Q: The target is an ArsC/Spx/MgsR family protein from Bacillus badius.

Target sequence: MKKHVRLYYTRNNPQVRNTRKFFEENSIVYTEQCLLEERLSFDQFLEMLKNSLDGATEIISHRSHTAKKLIEEGVDIENMKLSQLFEIVQQQPKLLASLIIVCEGLTIVGYNEDELRTLLPRNQKEQLFHESLVLAKGLDVQSYDHAAEMAG

Starting minibinder: SEEEKEEEILRRAFRLYERLVRIRDRILRRIARRFDITPGQFLRLVRALKRLIERIVRRFIRIARQ

A model of the two together, with the target as the first chain:
């Protein structure tokens, strides 16, 4: 099963260059999208959010000029409607973190080698083991531990 | 072998899981476009549907092992 990895960025900074290096050194197939050149679609925006831990807080660059301006104007990014937040992102892509990596089931914000290593290719046995861990975590970690002990 | 049977069950379960996730994603997109929800509401719905999918897949695994 191939993962489709997308690299979203607003600035070609060291984190972005290090991520490209990681992908290329490890033969990870990916595509890029510079958000200044090609606007984010609403579906792409939802995909970023659905697999984040903290949603909008996680994918926003809180130190960006756009984020600071919104705070000065009294705008609460966390409580606005998705459509309103998306419209701002469309007009000011630098509101997003400078580097966001999206693949099926995962959103990584910034350069994080531990999370990037989860994208490494797996052989069939490694893939099956990974898939069983995903199912086990999805079945409730506490219940999984108990059920595994009972099953032997 | 018993190990090969177990591996096939888990492989089928993971393909089912992936299929259900794609259906969930279509539902989430329709909800997000039709109802102007917040990021918090969106994530809560994502997580609720994930738990439902996991229950369905767990049931599939249990039945397949019988």
């Amino acid at each position: 099963m191939k993962k489709h990895v997308r690299l979203y960025y607003t600035r070609n900074n060291p984190q972005v260059r290090n991520t490209r290096k990681f992908f290329e050194e490890n033969s990870i197939v990916y595509t890029e999208q510079c958000l200044l050149e090609e606007r984010l679609s609403f579906d792409q925006f939802l995909e970023m959010l659905k697999n984040s831990l903290d949603g909008a807080t996680e994918i926003i660059s809180h130190r960006s000029h756009t984020a600071k301006k919104l705070i000065e104007e009294g705008v609460d990014i966390e409580n606005m409607k998705l459509s309103q937040l998306f419209e701002i992102v469309q007009q000011q892509p630098k509101l997003l973190a400078s580097l966001i990596i999206v693949c099926e089931g995962l959103t990584i914000v910034g350069y994080n080698e531990d999370e990037l290593r989860t994208l490494l290719p797996r052989n069939q046995k490694e893939q099956l083991f990974h898939e069983s861990l995903v199912l086990a975590k999805g079945l409730d970690v506490q219940s999984y531990d108990h059920a595994a002990e009972m099953a032997g | 072998s018993e190990e090969e049977k177990e591996e096939e069950i888990l492989r089928r379960a993971f393909r089912l899981y992936e299929r259900l996730v794609r259906i969930r994603d279509r539902i989430l997109r329709r909800i997000a476009r039709r109802f102007d929800i917040t990021p918090g509401q969106f994530l809560r719905l994502v997580r609720a549907l994930k738990r439902l999918i996991e229950r369905i897949v767990r049931r599939f695994i249990r039945i397949a092992r019988q």

What is the site like?

A: It combines hydrophobic and charged side chains on target helices with exposed backbone in nearby loops. The 66-residue binder meets it with two helices and their connecting loop. All structures and outcomes here are computed, with none measured experimentally.

Q: The starting binder is the template until a design beats it. What about tyrosine in place of both its Arg22 and its Phe42?

A: The prediction is about even, so the template stays. Position 22 makes no lasting contact either way. On the second helix, Tyr42 still lies against target Leu46, Leu49, Lys50 and Leu82, adding a hydrogen bond to Leu46's backbone.

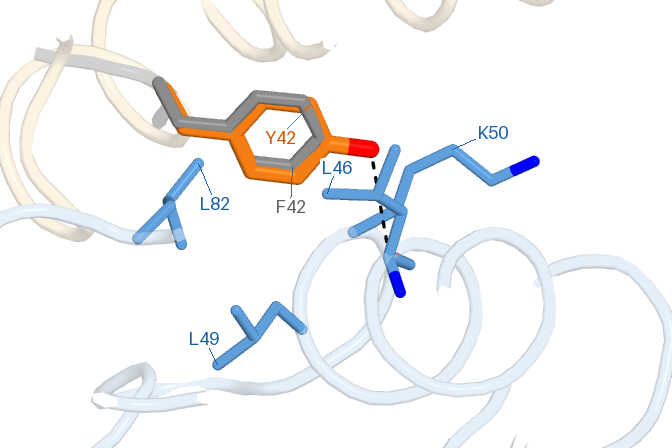
Tyrosine (orange) in place of Phe42 (gray), with target Leu46, Leu49, Lys50 and Leu82 (blue). These views use one predicted model apiece and draw its polar contacts as dashes; the description keeps to bonds found in a majority of the models.

Q: Tyrosine in place of Asp25, on the first helix?

A: That is expected to hurt. Asp25 forms a salt bridge with target Lys50, which a neutral ring cannot replace. This design has no reliable placement, so that explanation is an inference.

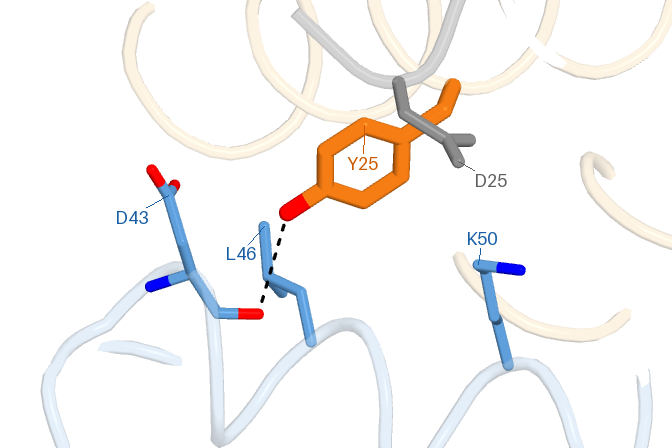
Tyrosine in place of Asp25, with target Asp43, Leu46 and Lys50.

Q: Tyrosine in place of Thr38, alanine in place of Val57 and tryptophan in place of Arg58?

A: Predicted binding hardly changes. In the loop, Tyr38 extends threonine's contact with target Met80 to Asn79 and Lys81. Ala57 loses a glancing contact, and Trp58 trades target Leu139 for Ala136 and Lys137.

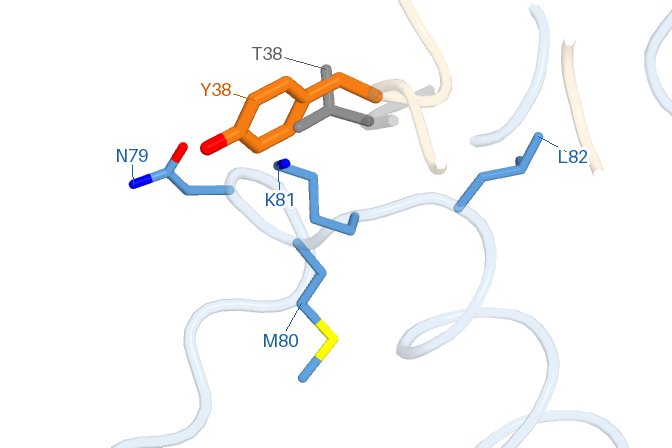
Tyrosine in place of Thr38, with target Asn79, Met80 and Lys81.

Q: Arginine in place of Phe14?

A: It comes out level in the prediction. This first-helix position leaves target Met1, Glu131, Val134 and Leu135 for Leu128. A new salt bridge from binder Arg65 to target Asp140 may compensate.

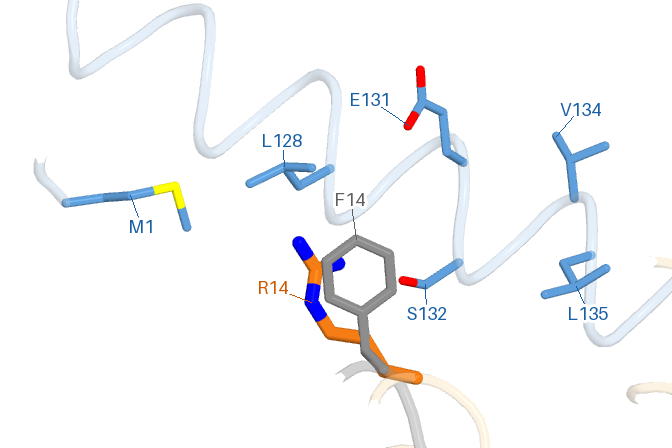
Arginine in place of Phe14, with target Leu128, Val134 and Leu135.

Q: Glutamine in place of Glu7, with glutamate in place of Asp36?

A: The pair is predicted to bind worse. In the loop, Glu36 gains a salt bridge to target Lys81 but loses aspartate's backbone hydrogen bonds with Lys81 and Ser83. Gln7 also loosens against target Leu128, so either edit could be responsible.

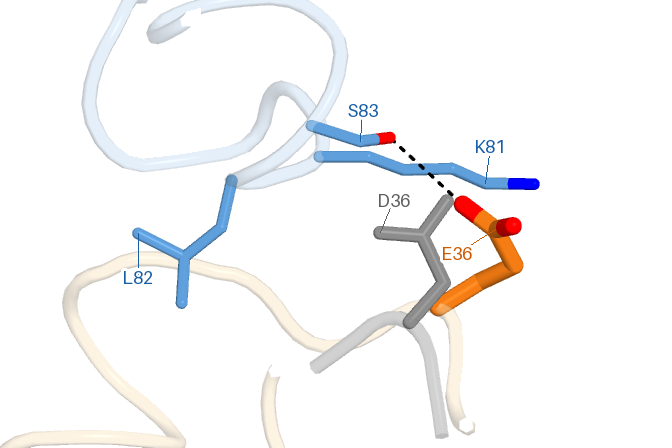
Glutamate in place of Asp36, with target Lys81, Leu82 and Ser83.

Q: Serine in place of Thr38, with tyrosine in place of Phe42?

A: This design comes out ahead in the prediction and becomes the template. Where threonine touched target Met80, Ser38 meets Asn79 and hydrogen-bonds to Glu78's backbone. Tyr42 again bonds to the backbone of target Leu46. Its earlier neutral showing points toward serine, though neither edit is isolated.

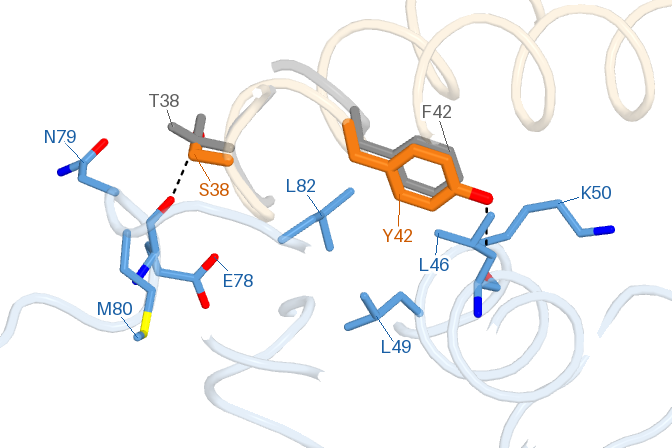
Serine in place of Thr38 and tyrosine in place of Phe42, with target Leu46, Glu78 and Asn79.

Q: Lysine in place of that Ser38?

A: It is expected to hurt, so serine stays. Lysine hydrogen-bonds to target Asn79, but binder positions 38 and 40 both lose their bonds to the backbone of target Glu78, suggesting a less snug loop.

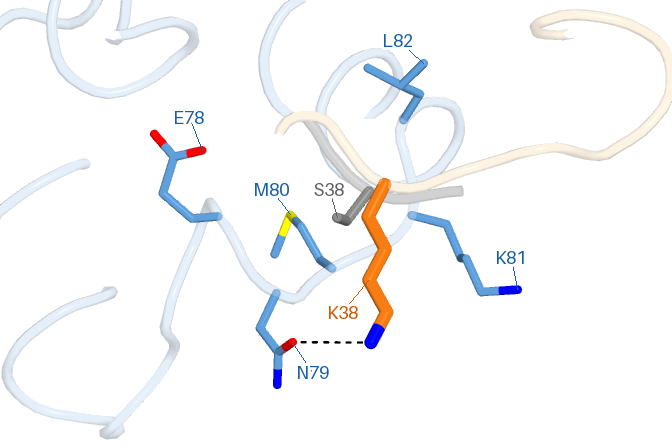
Lysine in place of Ser38, with target Glu78 and Asn79.

Q: Alanine in place of Val57, alone?

A: No real difference is predicted. Both side chains only graze target Leu135 from the second helix.

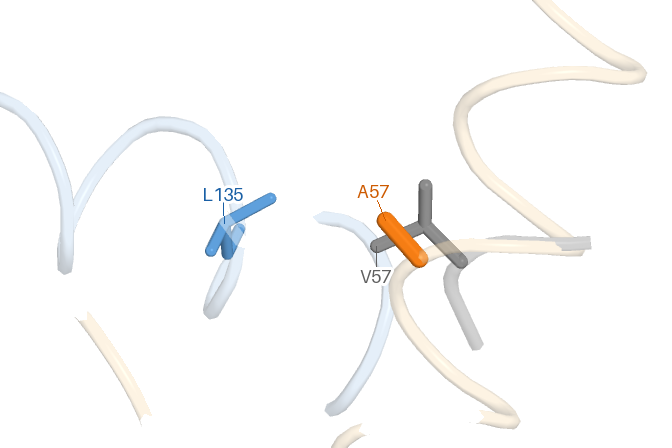
Alanine in place of Val57, with target Leu135.

Q: Glutamate in place of Asp25?

A: That comes out behind in the prediction. The salt bridge to target Lys50 survives, while binder Tyr17 loses contact with target Leu135. Length may matter alongside charge, but the local contacts don't explain the drop.

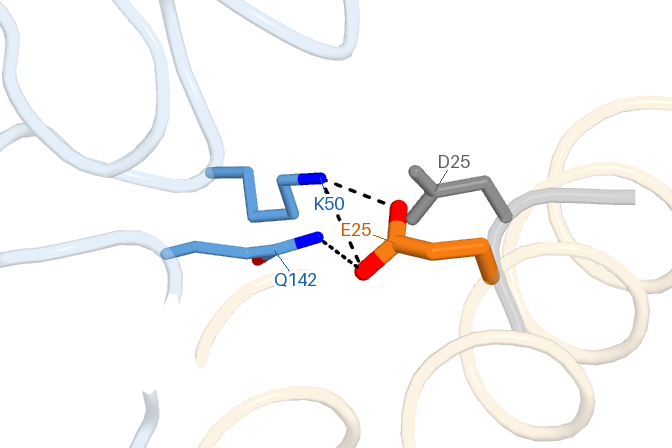
Glutamate in place of Asp25, with target Lys50 and Gln142.

Q: Glycine in place of Glu3, arginine in place of Phe14 and glutamine in place of Asp25?

A: This design is predicted to bind far worse. The binder shifts, Arg14 gives up phenylalanine's packing against target Glu131, Val134 and Leu135, and Gln25 reduces the salt bridge with target Lys50 to a hydrogen bond. Gly3 loses little contact but could weaken the helix. Their effects can't be separated.

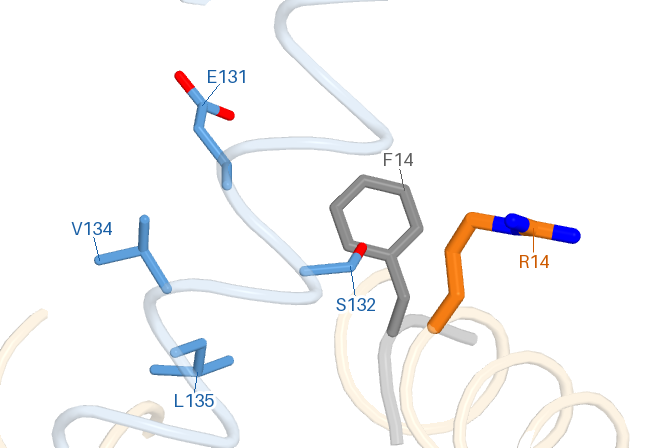
Arginine in place of Phe14, with target Glu131, Ser132, Val134 and Leu135.

Q: Alanine in place of Pro39, where the second helix begins?

A: That is expected to help, and it joins the template. Proline's packing against target Ala56, Glu78 and Leu82 goes, as does binder Ser38's hydrogen bond. However, alanine has the backbone NH that proline lacks, and its new bond to the backbone of target Met80 plausibly explains the gain.

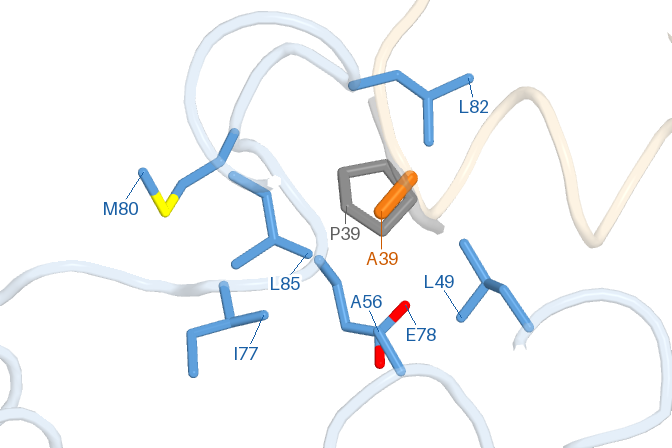
Alanine in place of Pro39, with target Ala56, Glu78, Met80 and Leu82.

Q: Glycine in place of Ala13, with asparagine in place of Glu54?

A: The prediction is roughly a tie, and neither is kept. Position 13 still brushes target Leu135, and position 54 still rests against target Gly138.

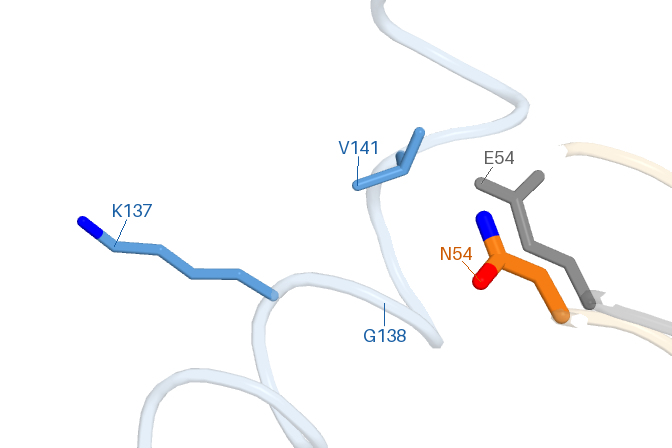
Asparagine in place of Glu54, with target Lys137, Gly138 and Val141.

Q: Tyrosine in place of Arg33, late in the first helix?

A: It is predicted to bind better and is carried forward. Arginine touched target Phe42 and formed a salt bridge with Asp43. Tyrosine covers both, hydrogen-bonds to Asp43 and reaches target Leu46, while binder Arg29 takes over the salt bridge. The ring seems to suit this partly hydrophobic patch.

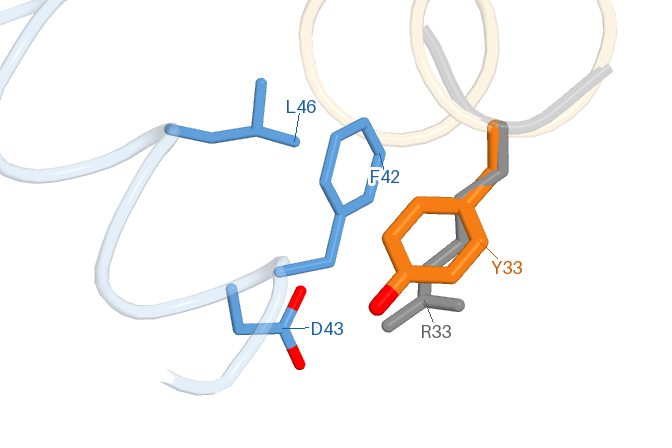
Tyrosine in place of Arg33, with target Phe42, Asp43 and Leu46.

Q: Methionine in place of Leu10, tryptophan in place of Tyr17 and glycine in place of Glu54?

A: Together they come out ahead in the prediction, making a new template. The binder shifts: position 17 leaves target Val134 and Leu135 to spread its larger ring over Lys125, Leu128, Phe129 and Ser132. Binder Met10 and Phe14 also reach target Phe129, while Gly54 only skims the surface. Packing around Phe129 may be the benefit, but no single edit can be credited.

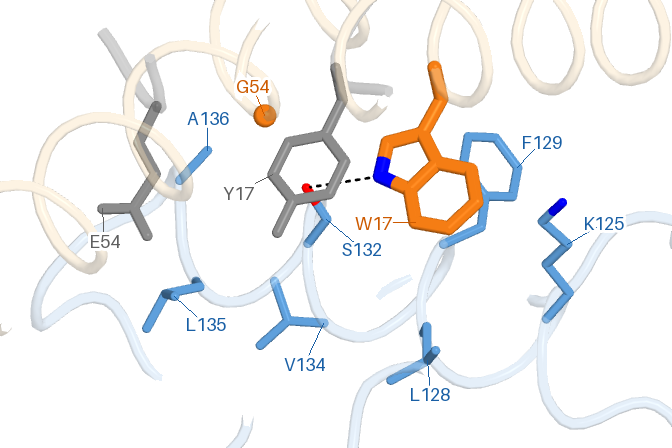
Tryptophan in place of Tyr17 and glycine in place of Glu54, with target Lys125, Leu128, Phe129 and Ser132.

Q: Arginine back in place of Tyr33?

A: The reversal is expected to hurt. Arginine regains its salt bridge with target Asp43 but loses Leu46, which supports the case for the ring's broader packing.

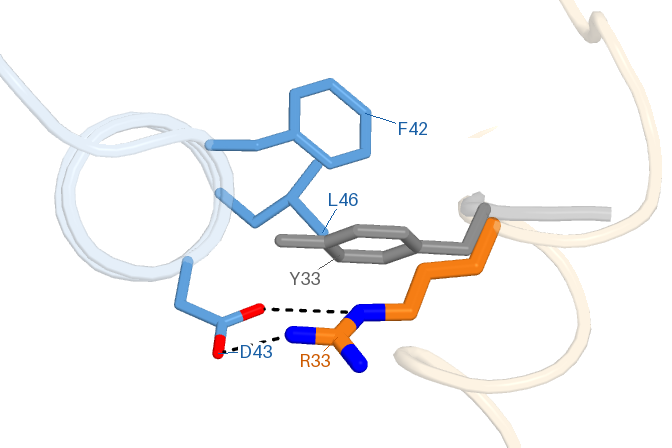
Arginine in place of Tyr33, with target Phe42, Asp43 and Leu46.

Q: Leucine in place of both Trp17 and Ser38, with isoleucine in place of Arg55?

A: That comes out far behind in the prediction, with no dependable placement. It removes the ring lying on target Phe129 and the serine bonded to target Glu78, whereas Arg55 had little contact. The cause remains uncertain.

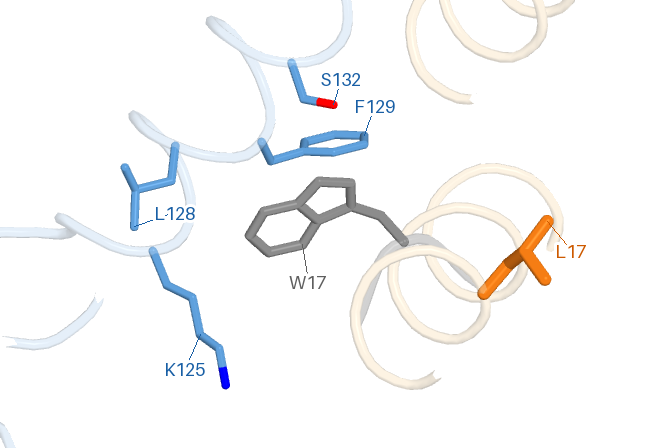
Leucine in place of Trp17, overlaid on the template's pose, with target Lys125, Leu128, Phe129 and Ser132.

Q: Aspartate in place of Arg55?

A: Predicted binding is much the same, so arginine stays. Either residue scarcely reaches target Ala136, which may be why reversing the charge matters little.

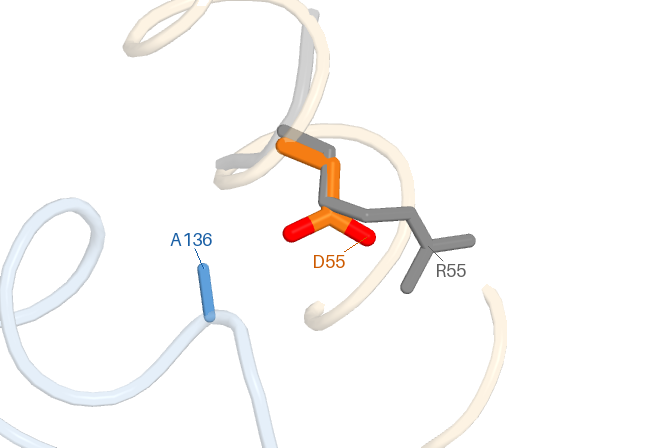
Aspartate in place of Arg55, with target Ala136.

Q: Valine in place of Glu18, alanine in place of Leu28 and tryptophan in place of Ile37?

A: This design is predicted to bind worse. The binder shifts, Val18 loses the salt bridge to target Lys125, and Ala28 falls short of target Lys50. Trp37 keeps the backbone bond to target Leu82 but loses isoleucine's packing there. Any of these could contribute.

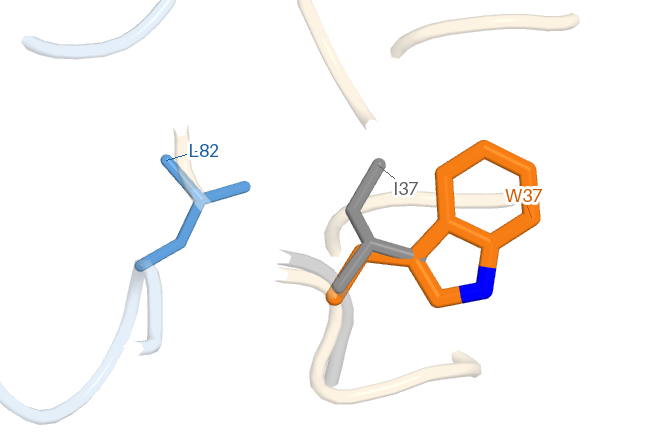
Tryptophan in place of Ile37, with target Leu82.

Q: Which design is best overall?

A: The one carrying Met10, Trp17, Tyr33, Ser38, Ala39, Tyr42 and Gly54. It is predicted to bind far better than the start, with a confidently modelled interface.

Its sequence: SEEEKEEEIMRRAFRLWERLVRIRDRILRRIAYRFDISAGQYLRLVRALKRLIGRIVRRFIRIARQ

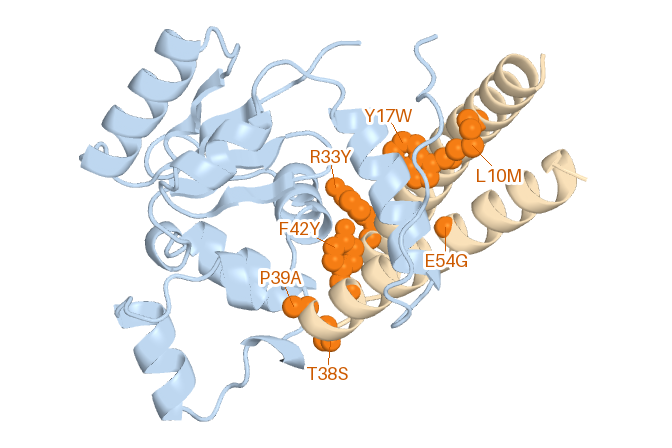
The final complex, with the target pale blue, the binder pale orange and the changed side chains as orange spheres.

Q: What does this target want from a binder?

A: The predictions favor hydrogen bonds along the target's backbone from Glu78 to Ser83, supplied by binder Asp36, Ile37 and the small residues Ser38, Ala39 and Gly40. Around target Leu46, they favor rings that both pack and hydrogen-bond, as binder Tyr33 and Tyr42 do, with the short, acidic Asp25 facing target Lys50. At target Phe129, they favor a hydrophobic cluster of binder Met10, Phe14 and Trp17, though that evidence comes from combined edits.

On the binder, they argue against replacing Asp25, and against arginine at 33, lysine at 38 or proline at 39. A salt bridge alone does not ensure better predicted binding, especially when it costs packing or backbone hydrogen bonds.